Client: The target is the chaperone NapD from Planctomycetia: MIASVVATLEERVRPRQEIIHEISQMPDVEVGETVASGNRIPITIDSSSPNALEEITRRMQACEGVALVDIVFVHFENEPDESLAPATEGIN

The starting minibinder is: DEELILSFEELKELIKFLIEQAERKYEYYARTNPDPEALQMIKEMINALKDLLEEVEENPDPETIIKAREAIKEFFKALAEIAR

In silico complex, binder last:
């Protein structure tokens, strides 16, 4: 499953670059494009399960300088039968 | 069929996780920029999520699972929009 996440940073606690570096080293985490003046960092988590997503999110929230982690979207994996798009069979 | 059972368990975990995220957002917003209306909205959302979890646990049929998946997407979006 894929989660789109926004982390809110408290830059007064730690330099932004240090916080982003620590987050980017976490497994299955990709830090998105950041703006120089923003304290909201876009993050994508490619988790194998809800339990793994929870564990990664807790690690982010435990990072010094991370004030809040917002989950914006959750994309469920396609169901096994949706591959090959049976509902679109007649579209050739 | 076993994949459907695993999806049911994953759904329950997502609801529990969303409740935890809502509770954390409540605490953060209450500490940093308290707004009674926003805090009340988060509280009501937490209660609705707890009710959803109970419904999924009590009625694990395919229709309930499908509706709960859609509800979870809406709850994540709604929570992210509160106070921001």
């Amino acid at each position: 499953m894929i989660a789109s996440v926004v982390a809110t940073l408290e830059e007064r606690v730690r330099p932004r670059q240090e916080i982003i570096h620590e987050i980017s080293q976490m497994p299955d985490v990709e830090v998105g494009e950041t703006v120089a003046s923003g304290n909201r960092i876009p993050i994508t988590i490619d988790s194998s399960s809800p339990n793994a997503l929870e564990e990664i999110t807790r690690r982010m929230q435990a990072c010094e300088g991370v004030a809040l982690v917002d989950i914006v979207f959750v994309h469920f994996e396609n169901e096994p039968d949706e591959s090959l798009a049976p509902a679109t069979e007649g579209i050739n | 069929d076993e994949e459907l059972i695993l999806s049911f368990e994953e759904l329950k975990e997502l609801i529990k996780f969303l409740i935890e995220q809502a509770e954390r957002k409540y605490e953060y917003y209450a500490r940093t920029n308290p707004d009674p209306e926003a805090l009340q909205m988060i509280k009501e959302m937490i209660n609705a999520l707890k009710d959803l979890l109970e419904e999924v646990e009590e009625n694990p049929d395919p229709e309930t699972i499908i509706k709960a998946r859609e509800a979870i997407k809406e709850f994540f979006k709604a929570l992210a929009e509160i106070a921001r």

Consultant: Every structure and binding effect discussed here is inferred by computation, not observed in an experiment.

Client: The first step is F17L+K73H. What do those binder residues touch, and how does it fare?

Consultant: Phe17, on helix 1, rests against target Leu53, Glu54, Thr57 and Ile71, and Lys73, on helix 3, against target Phe76. The pair scores about level with the start, which remains the working design. Leu17 keeps all but Thr57, while His73 only grazes target Phe73. A smaller hydrophobic residue seems adequate at 17.

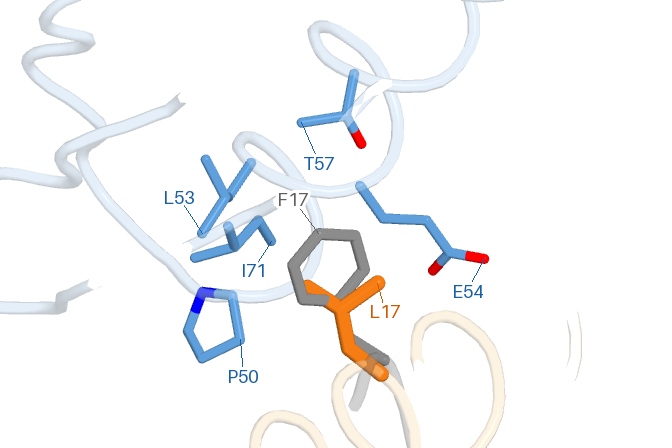
Close-up of F17L with target Pro50, Leu53, Glu54, Thr57 and Ile71, showing the old side chain in gray, the new in orange and the target's residues in blue. Each close-up shows one of several predicted models, with close polar atoms joined by dashes; a bond that most other predictions lack is treated as absent in the text.

Client: What about E3I+R24H+Y28L+R84Q?

Consultant: In the binder, Glu3 has no stable partner, Arg24 hydrogen-bonds to target Gln61, Tyr28 lies on target Ala67 and Leu68, and Arg84 sits near the like-charged target Arg40. The result is a large predicted loss, with no reliable binding pose. Shortening residues 24 and 28 may loosen that end of helix 1, but the four mutations cannot be separated.

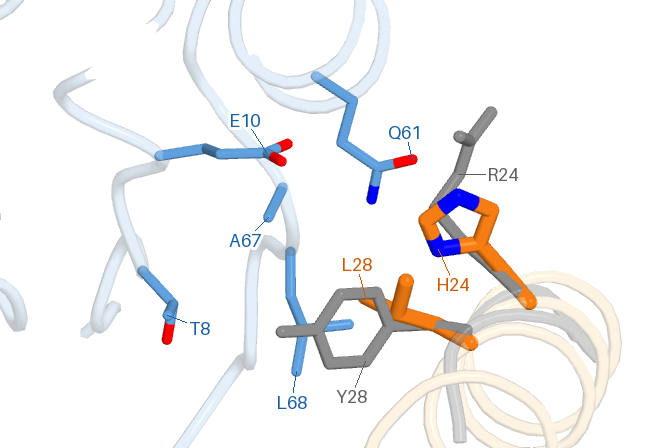
Close-up of Y28L and R24H with target Thr8, Glu10, Gln61, Ala67 and Leu68.

Client: And E3R+F17L+Q21N+K25S?

Consultant: Binder Glu3 and Phe17 are as before. Gln21 skims target Thr57, Gln61, Val69 and Ile71, while Lys25 leans on target Leu68 and forms a salt bridge with Asp70. This set is expected to enhance affinity and becomes the working design.

The pose shifts. Asn21 hydrogen-bonds to the backbone of target Val69 and Ile71, and both Ser25 and binder Tyr29 hydrogen-bond to target Asp70. Leu17 covers target Leu53, Glu54 and Ile71, and Arg3 has no stable partner. Short polar side chains may let the helix settle against the target strand, though no single mutation can take the credit.

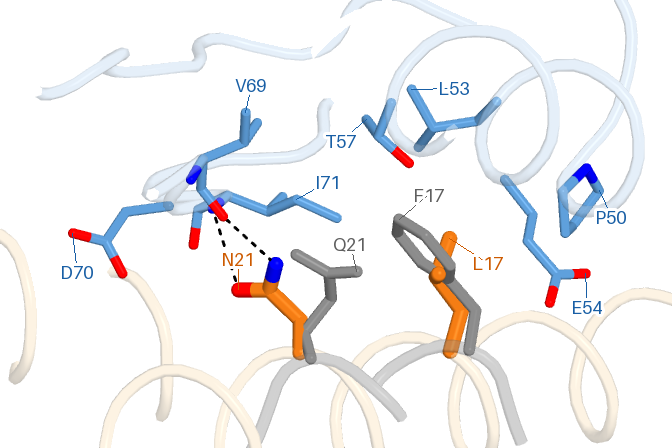
Close-up of F17L and Q21N with target Pro50, Leu53, Glu54, Thr57, Val69, Asp70 and Ile71.

Client: How does L18Y+L79A do?

Consultant: Binder Leu18 sits on target Ile71, and Leu79, on helix 3, brushes target Ile71 and Val72. The pair scores far below the working design and yields no dependable pose. Tyrosine could crowd the strand, or alanine could leave a cavity between the binder's helices.

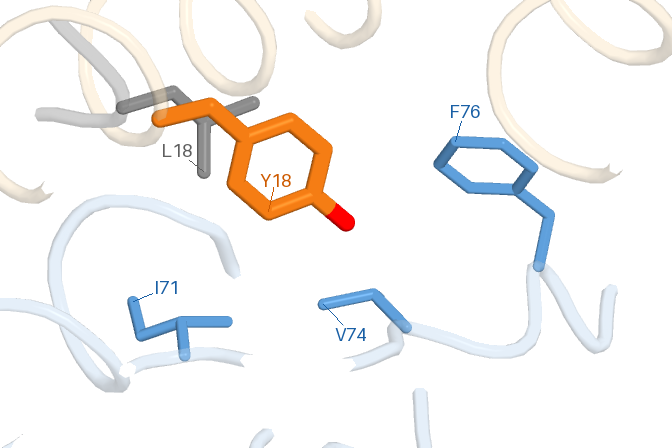
Close-up of L18Y with target Ile71, Val74 and Phe76.

Client: What happens with I5N+L6W, in the binder's N-terminal loop?

Consultant: Ile5 contacts target Phe76 and Asn78, and Leu6 contacts target Pro50 and Phe76. Replacing them is predicted to diminish binding. Asn5 finds no lasting partner and Trp6 only grazes target Ser48. The loop gives up its hydrophobic cover of target Phe76, which probably explains the result.

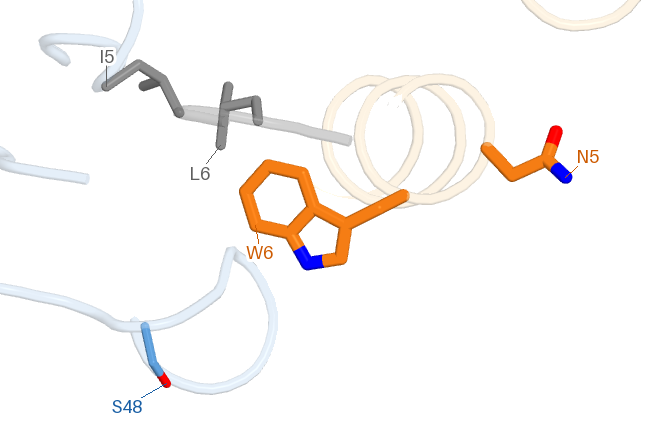
Close-up of L6W and I5N with target Ser48, the old binder overlaid on the new pose.

Client: What about R3L alone?

Consultant: Binder Arg3, in the same loop, has no consistent target contact at this stage. The mutation is expected to hurt, so arginine stays. Leu3 merely brushes target Thr88, and the contacts offer no clear explanation.

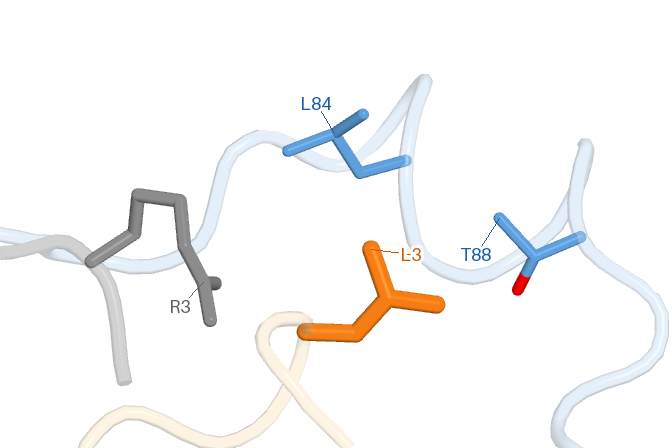
Close-up of R3L with target Leu84 and Thr88, the old binder overlaid on the new pose.

Client: On helix 3, what does R69A+F76Y do?

Consultant: Binder Arg69 rests on target Phe76, while the binder's own Phe76 spans target Ile71, Val72, Phe73 and Val74. The pair brings a predicted loss. Ala69 still touches target Phe76, but Tyr76 keeps only Val72 and Phe73. Its hydroxyl may suit this nonpolar strand poorly, although the missing arginine could also matter.

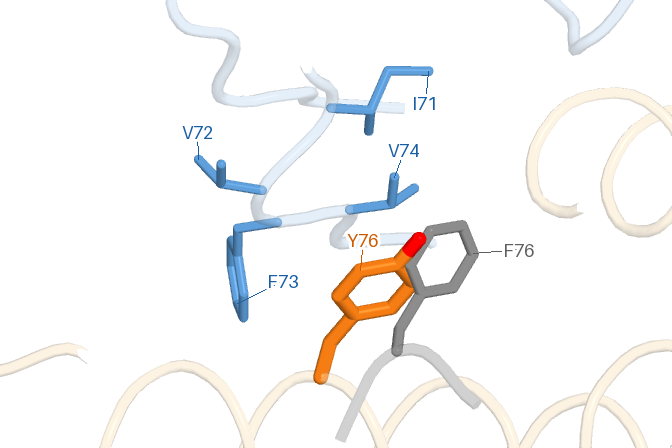
Close-up of F76Y with target Ile71, Val72, Phe73 and Val74.

Client: And L14W?

Consultant: Binder Leu14, on helix 1, nestles among target Pro50, Val74 and Phe76. Tryptophan is expected to reduce affinity sharply, and no convincing pose emerges. The site is hydrophobic, but it probably lacks room for a double ring.

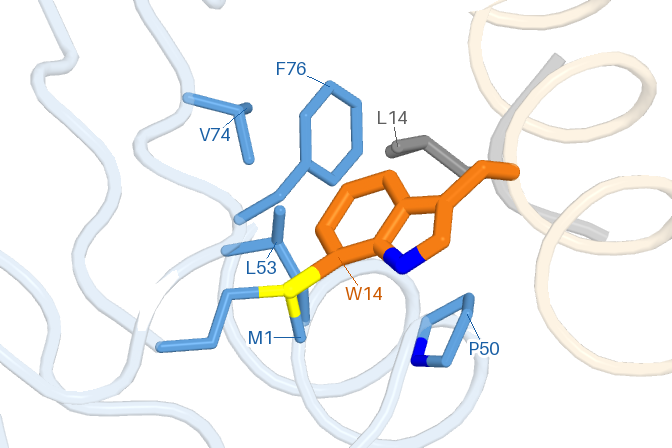
Close-up of L14W with target Met1, Pro50, Leu53, Val74 and Phe76.

Client: How does R84Q fare by itself?

Consultant: Arg84, the binder's C-terminal residue, has no regular partner in the current pose. The mutation is a predicted gain and joins the working design. Gln84 has no regular partner either, so contacts do not explain it. Arg84 began near target Arg40, and removing its charge might ease a longer-range repulsion.

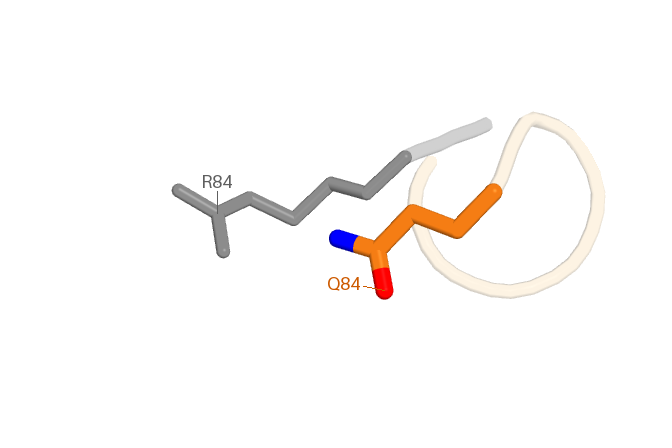
Close-up of R84Q, with no target residue near enough to be drawn.

Client: What about R69H?

Consultant: Binder Arg69 now both rests on target Phe76 and forms a salt bridge with Glu77. Histidine scores below the working design. It keeps the Phe76 contact but not the bridge, presumably because it is shorter and mostly uncharged.

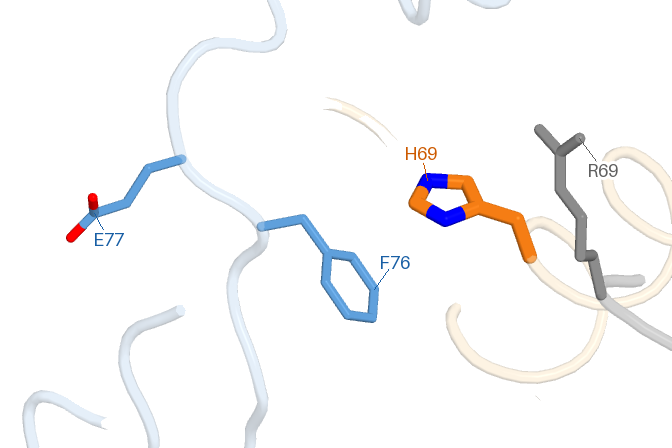
Close-up of R69H with target Phe76 and Glu77.

Client: Then R24Q+P62E?

Consultant: Binder Arg24 now just skims target Leu68, and Pro62, on helix 3, makes no stable target contact. Together the mutations are predicted to boost binding, and both enter the working design. Gln24 hydrogen-bonds to target Gln61 and sits against Leu68, while Glu62 has no partner. An amide of this length may fit the shifted pose better, but an indirect effect of Glu62 remains possible.

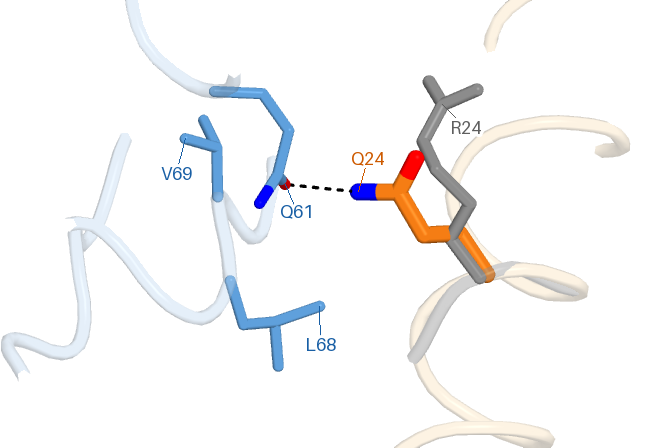
Close-up of R24Q with target Gln61, Leu68 and Val69.

Client: What does E10A+L17M+L18Y+K73E do?

Consultant: Binder Glu10 lies against target Pro50, Leu17 against Leu53, Glu54 and Ile71, and Leu18 against Ile71. Binder Lys73 forms a salt bridge with target Glu77. The combination is expected to hurt badly and has no trustworthy pose. Glu73 would put an acid beside an acid, and L18Y appears in a second large loss, which makes it suspect without isolating it.

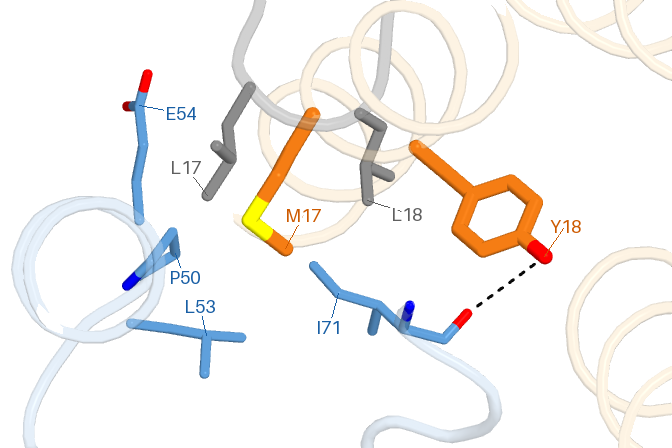
Close-up of L17M and L18Y with target Pro50, Leu53, Glu54 and Ile71.

Client: And E20K+F76Y?

Consultant: Binder Glu20 sits near the like-charged target Glu54, and binder Phe76 covers target Val72, Phe73 and Val74. The pair is a large predicted loss. Lys20 does form a salt bridge with Glu54, but Tyr76 trades Val74 for Ile71. Binder Leu14 also loses target Val74, Glu13 loses Pro50, and Arg69 loses its bridge to Glu77. One new charge pair apparently cannot offset that rearrangement.

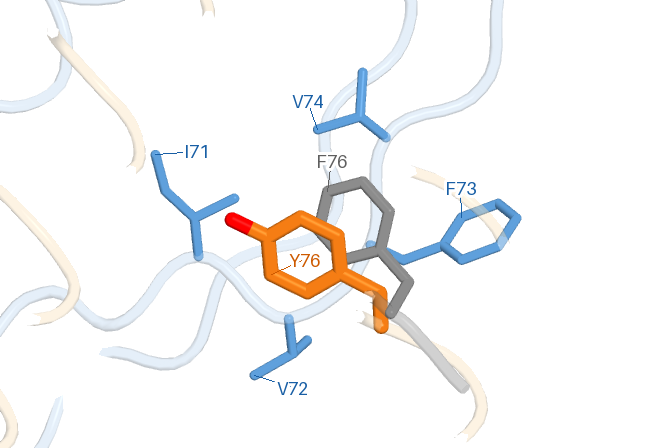
Close-up of F76Y with target Ile71, Val72, Phe73 and Val74.

Client: What does F76Y do on its own?

Consultant: It replaces the same binder ring on target Val72, Phe73 and Val74, and it scores far below the working design. Tyr76 again moves toward Ile71, and binder Glu13, Leu14 and Arg69 lose the same contacts. The added hydroxyl is therefore enough for a large predicted loss without E20K. It is probably hard to accommodate on this nonpolar surface and unsettles the surrounding packing.

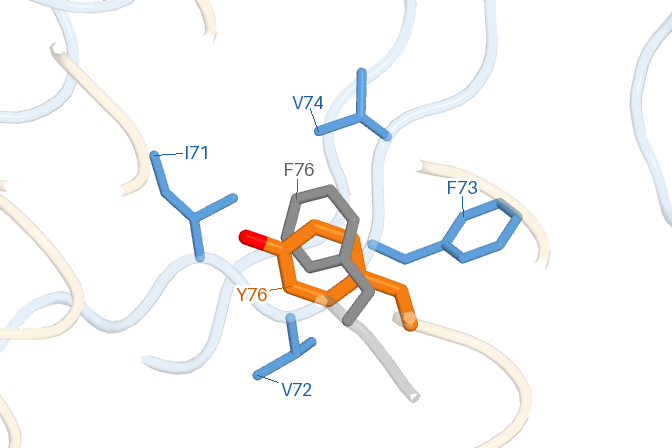
Close-up of F76Y with target Ile71, Val72, Phe73 and Val74.

Client: How about A80I?

Consultant: Binder Ala80, late in helix 3, has no persistent target contact in the working design. The mutation is expected to reduce affinity. Ile80 gains no partner, and binder Gln24 loses both target Gln61 and Leu68. The extra bulk may disturb the binder's helices, though that is an indirect guess.

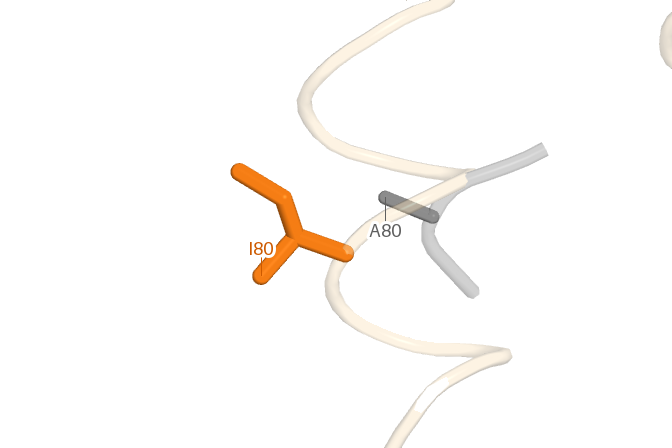
Close-up of A80I, with no target residue near enough to be drawn.

Client: What happens with E10Y+L17W+E20K+R69Y?

Consultant: Binder Glu10 touches target Pro50, Leu17 covers Leu53, Glu54 and Ile71, Glu20 is near Glu54, and Arg69 engages Phe76 and Glu77. These mutations are predicted to diminish binding greatly, leaving no credible pose. Three large aromatics may overfill the interface, and tyrosine cannot replace the salt bridge at 69, but the blame cannot be divided.

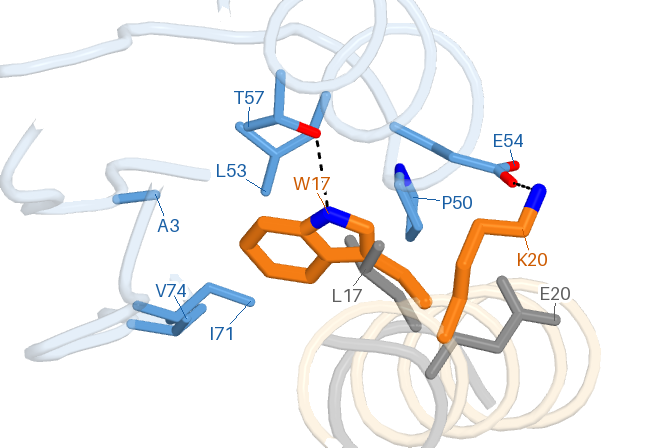
Close-up of L17W and E20K with target Ala3, Pro50, Leu53, Glu54, Thr57, Ile71 and Val74.

Client: And F76Y+A80I together?

Consultant: Binder Phe76 lies on target Val72, Phe73 and Val74, with Ala80 out of contact. The predicted loss is large. Tyr76 keeps all three and adds Ile71, and Ile80 brushes Val72. However, binder Leu14 loses target Val74, and both Arg69 and Lys73 lose their bridges to target Glu77. Tyrosine seems to disturb its neighbors even when it keeps its own contacts.

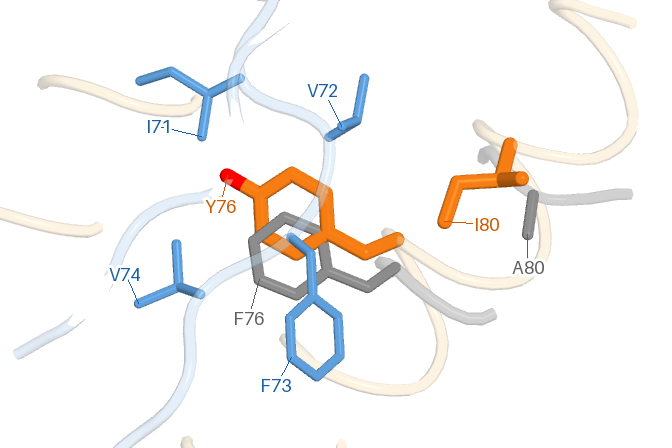
Close-up of F76Y and A80I with target Ile71, Val72, Phe73 and Val74.

Client: What about I5A+F76Y?

Consultant: Binder Ile5 touches target Met1, Phe76, Glu77 and Asn78 and makes a backbone hydrogen bond with target Phe76. Binder Phe76 sits on the strand as before. This pair is expected to hurt severely. Ala5 has no lasting contact, Tyr76 lets go of target Val74, and both bridges to Glu77 disappear. The loop probably needs a larger hydrophobic anchor, but F76Y alone already gives a large predicted loss.

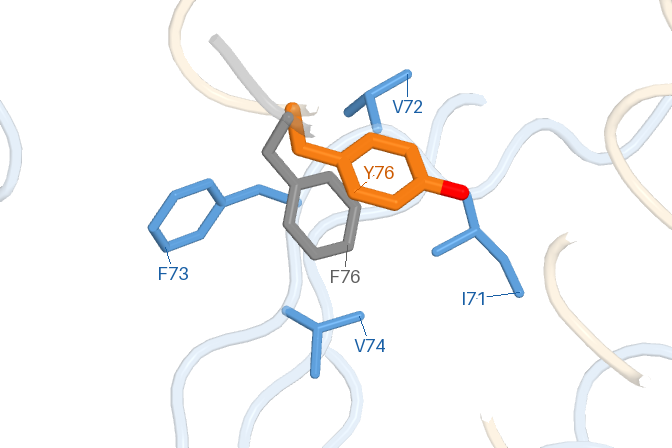
Close-up of F76Y with target Ile71, Val72, Phe73 and Val74.

Client: Which design comes out best overall?

Consultant: The one carrying E3R+F17L+Q21N+R24Q+K25S+P62E+R84Q. It scores far above the start, and its interface is predicted with confidence. Its sequence is: DERLILSFEELKELIKLLIENAEQSYEYYARTNPDPEALQMIKEMINALKDLLEEVEENPDEETIIKAREAIKEFFKALAEIAQ

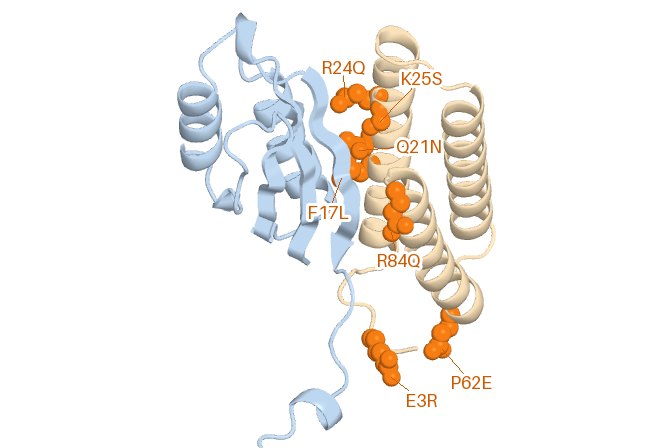
The whole final complex, with the target in pale blue, the binder in pale orange and the side chains that differ from the start as orange spheres.

Client: So what does this target want from a binder?

Consultant: The predictions favor a close-fitting hydrophobic center. Leucines at binder positions 14, 17 and 18 cover target Pro50, Leu53, Ile71, Val74 and Phe76, and a phenylalanine at 76 lies along target Val72 to Val74. The binder's Ile5 and Leu6 cover target Phe76, while the backbone at positions 3 and 5 hydrogen-bonds to target Asn78 and Phe76.

Around that center, they favor neutral polar side chains: binder Asn21 for the backbone of target Val69 and Ile71, Gln24 for Gln61, and Ser25 and Tyr29 for Asp70, with binder Tyr28 lying on Ala67 and Leu68. Some of these arrive in groups and others are never tested alone, so their individual worth is uncertain. Long positive side chains at binder 69 and 73 suit target Glu77. Arginine at 3 and glutamine at 84 are also preferred, for less clear reasons.

The clearest things to avoid, according to the predictions, are tyrosine at binder 76 and tryptophan at 14. They also disfavor histidine at 69, isoleucine at 80 and leucine at 3 and, on the evidence of combined mutations only, tyrosine at 18 and a small or polar residue at 5.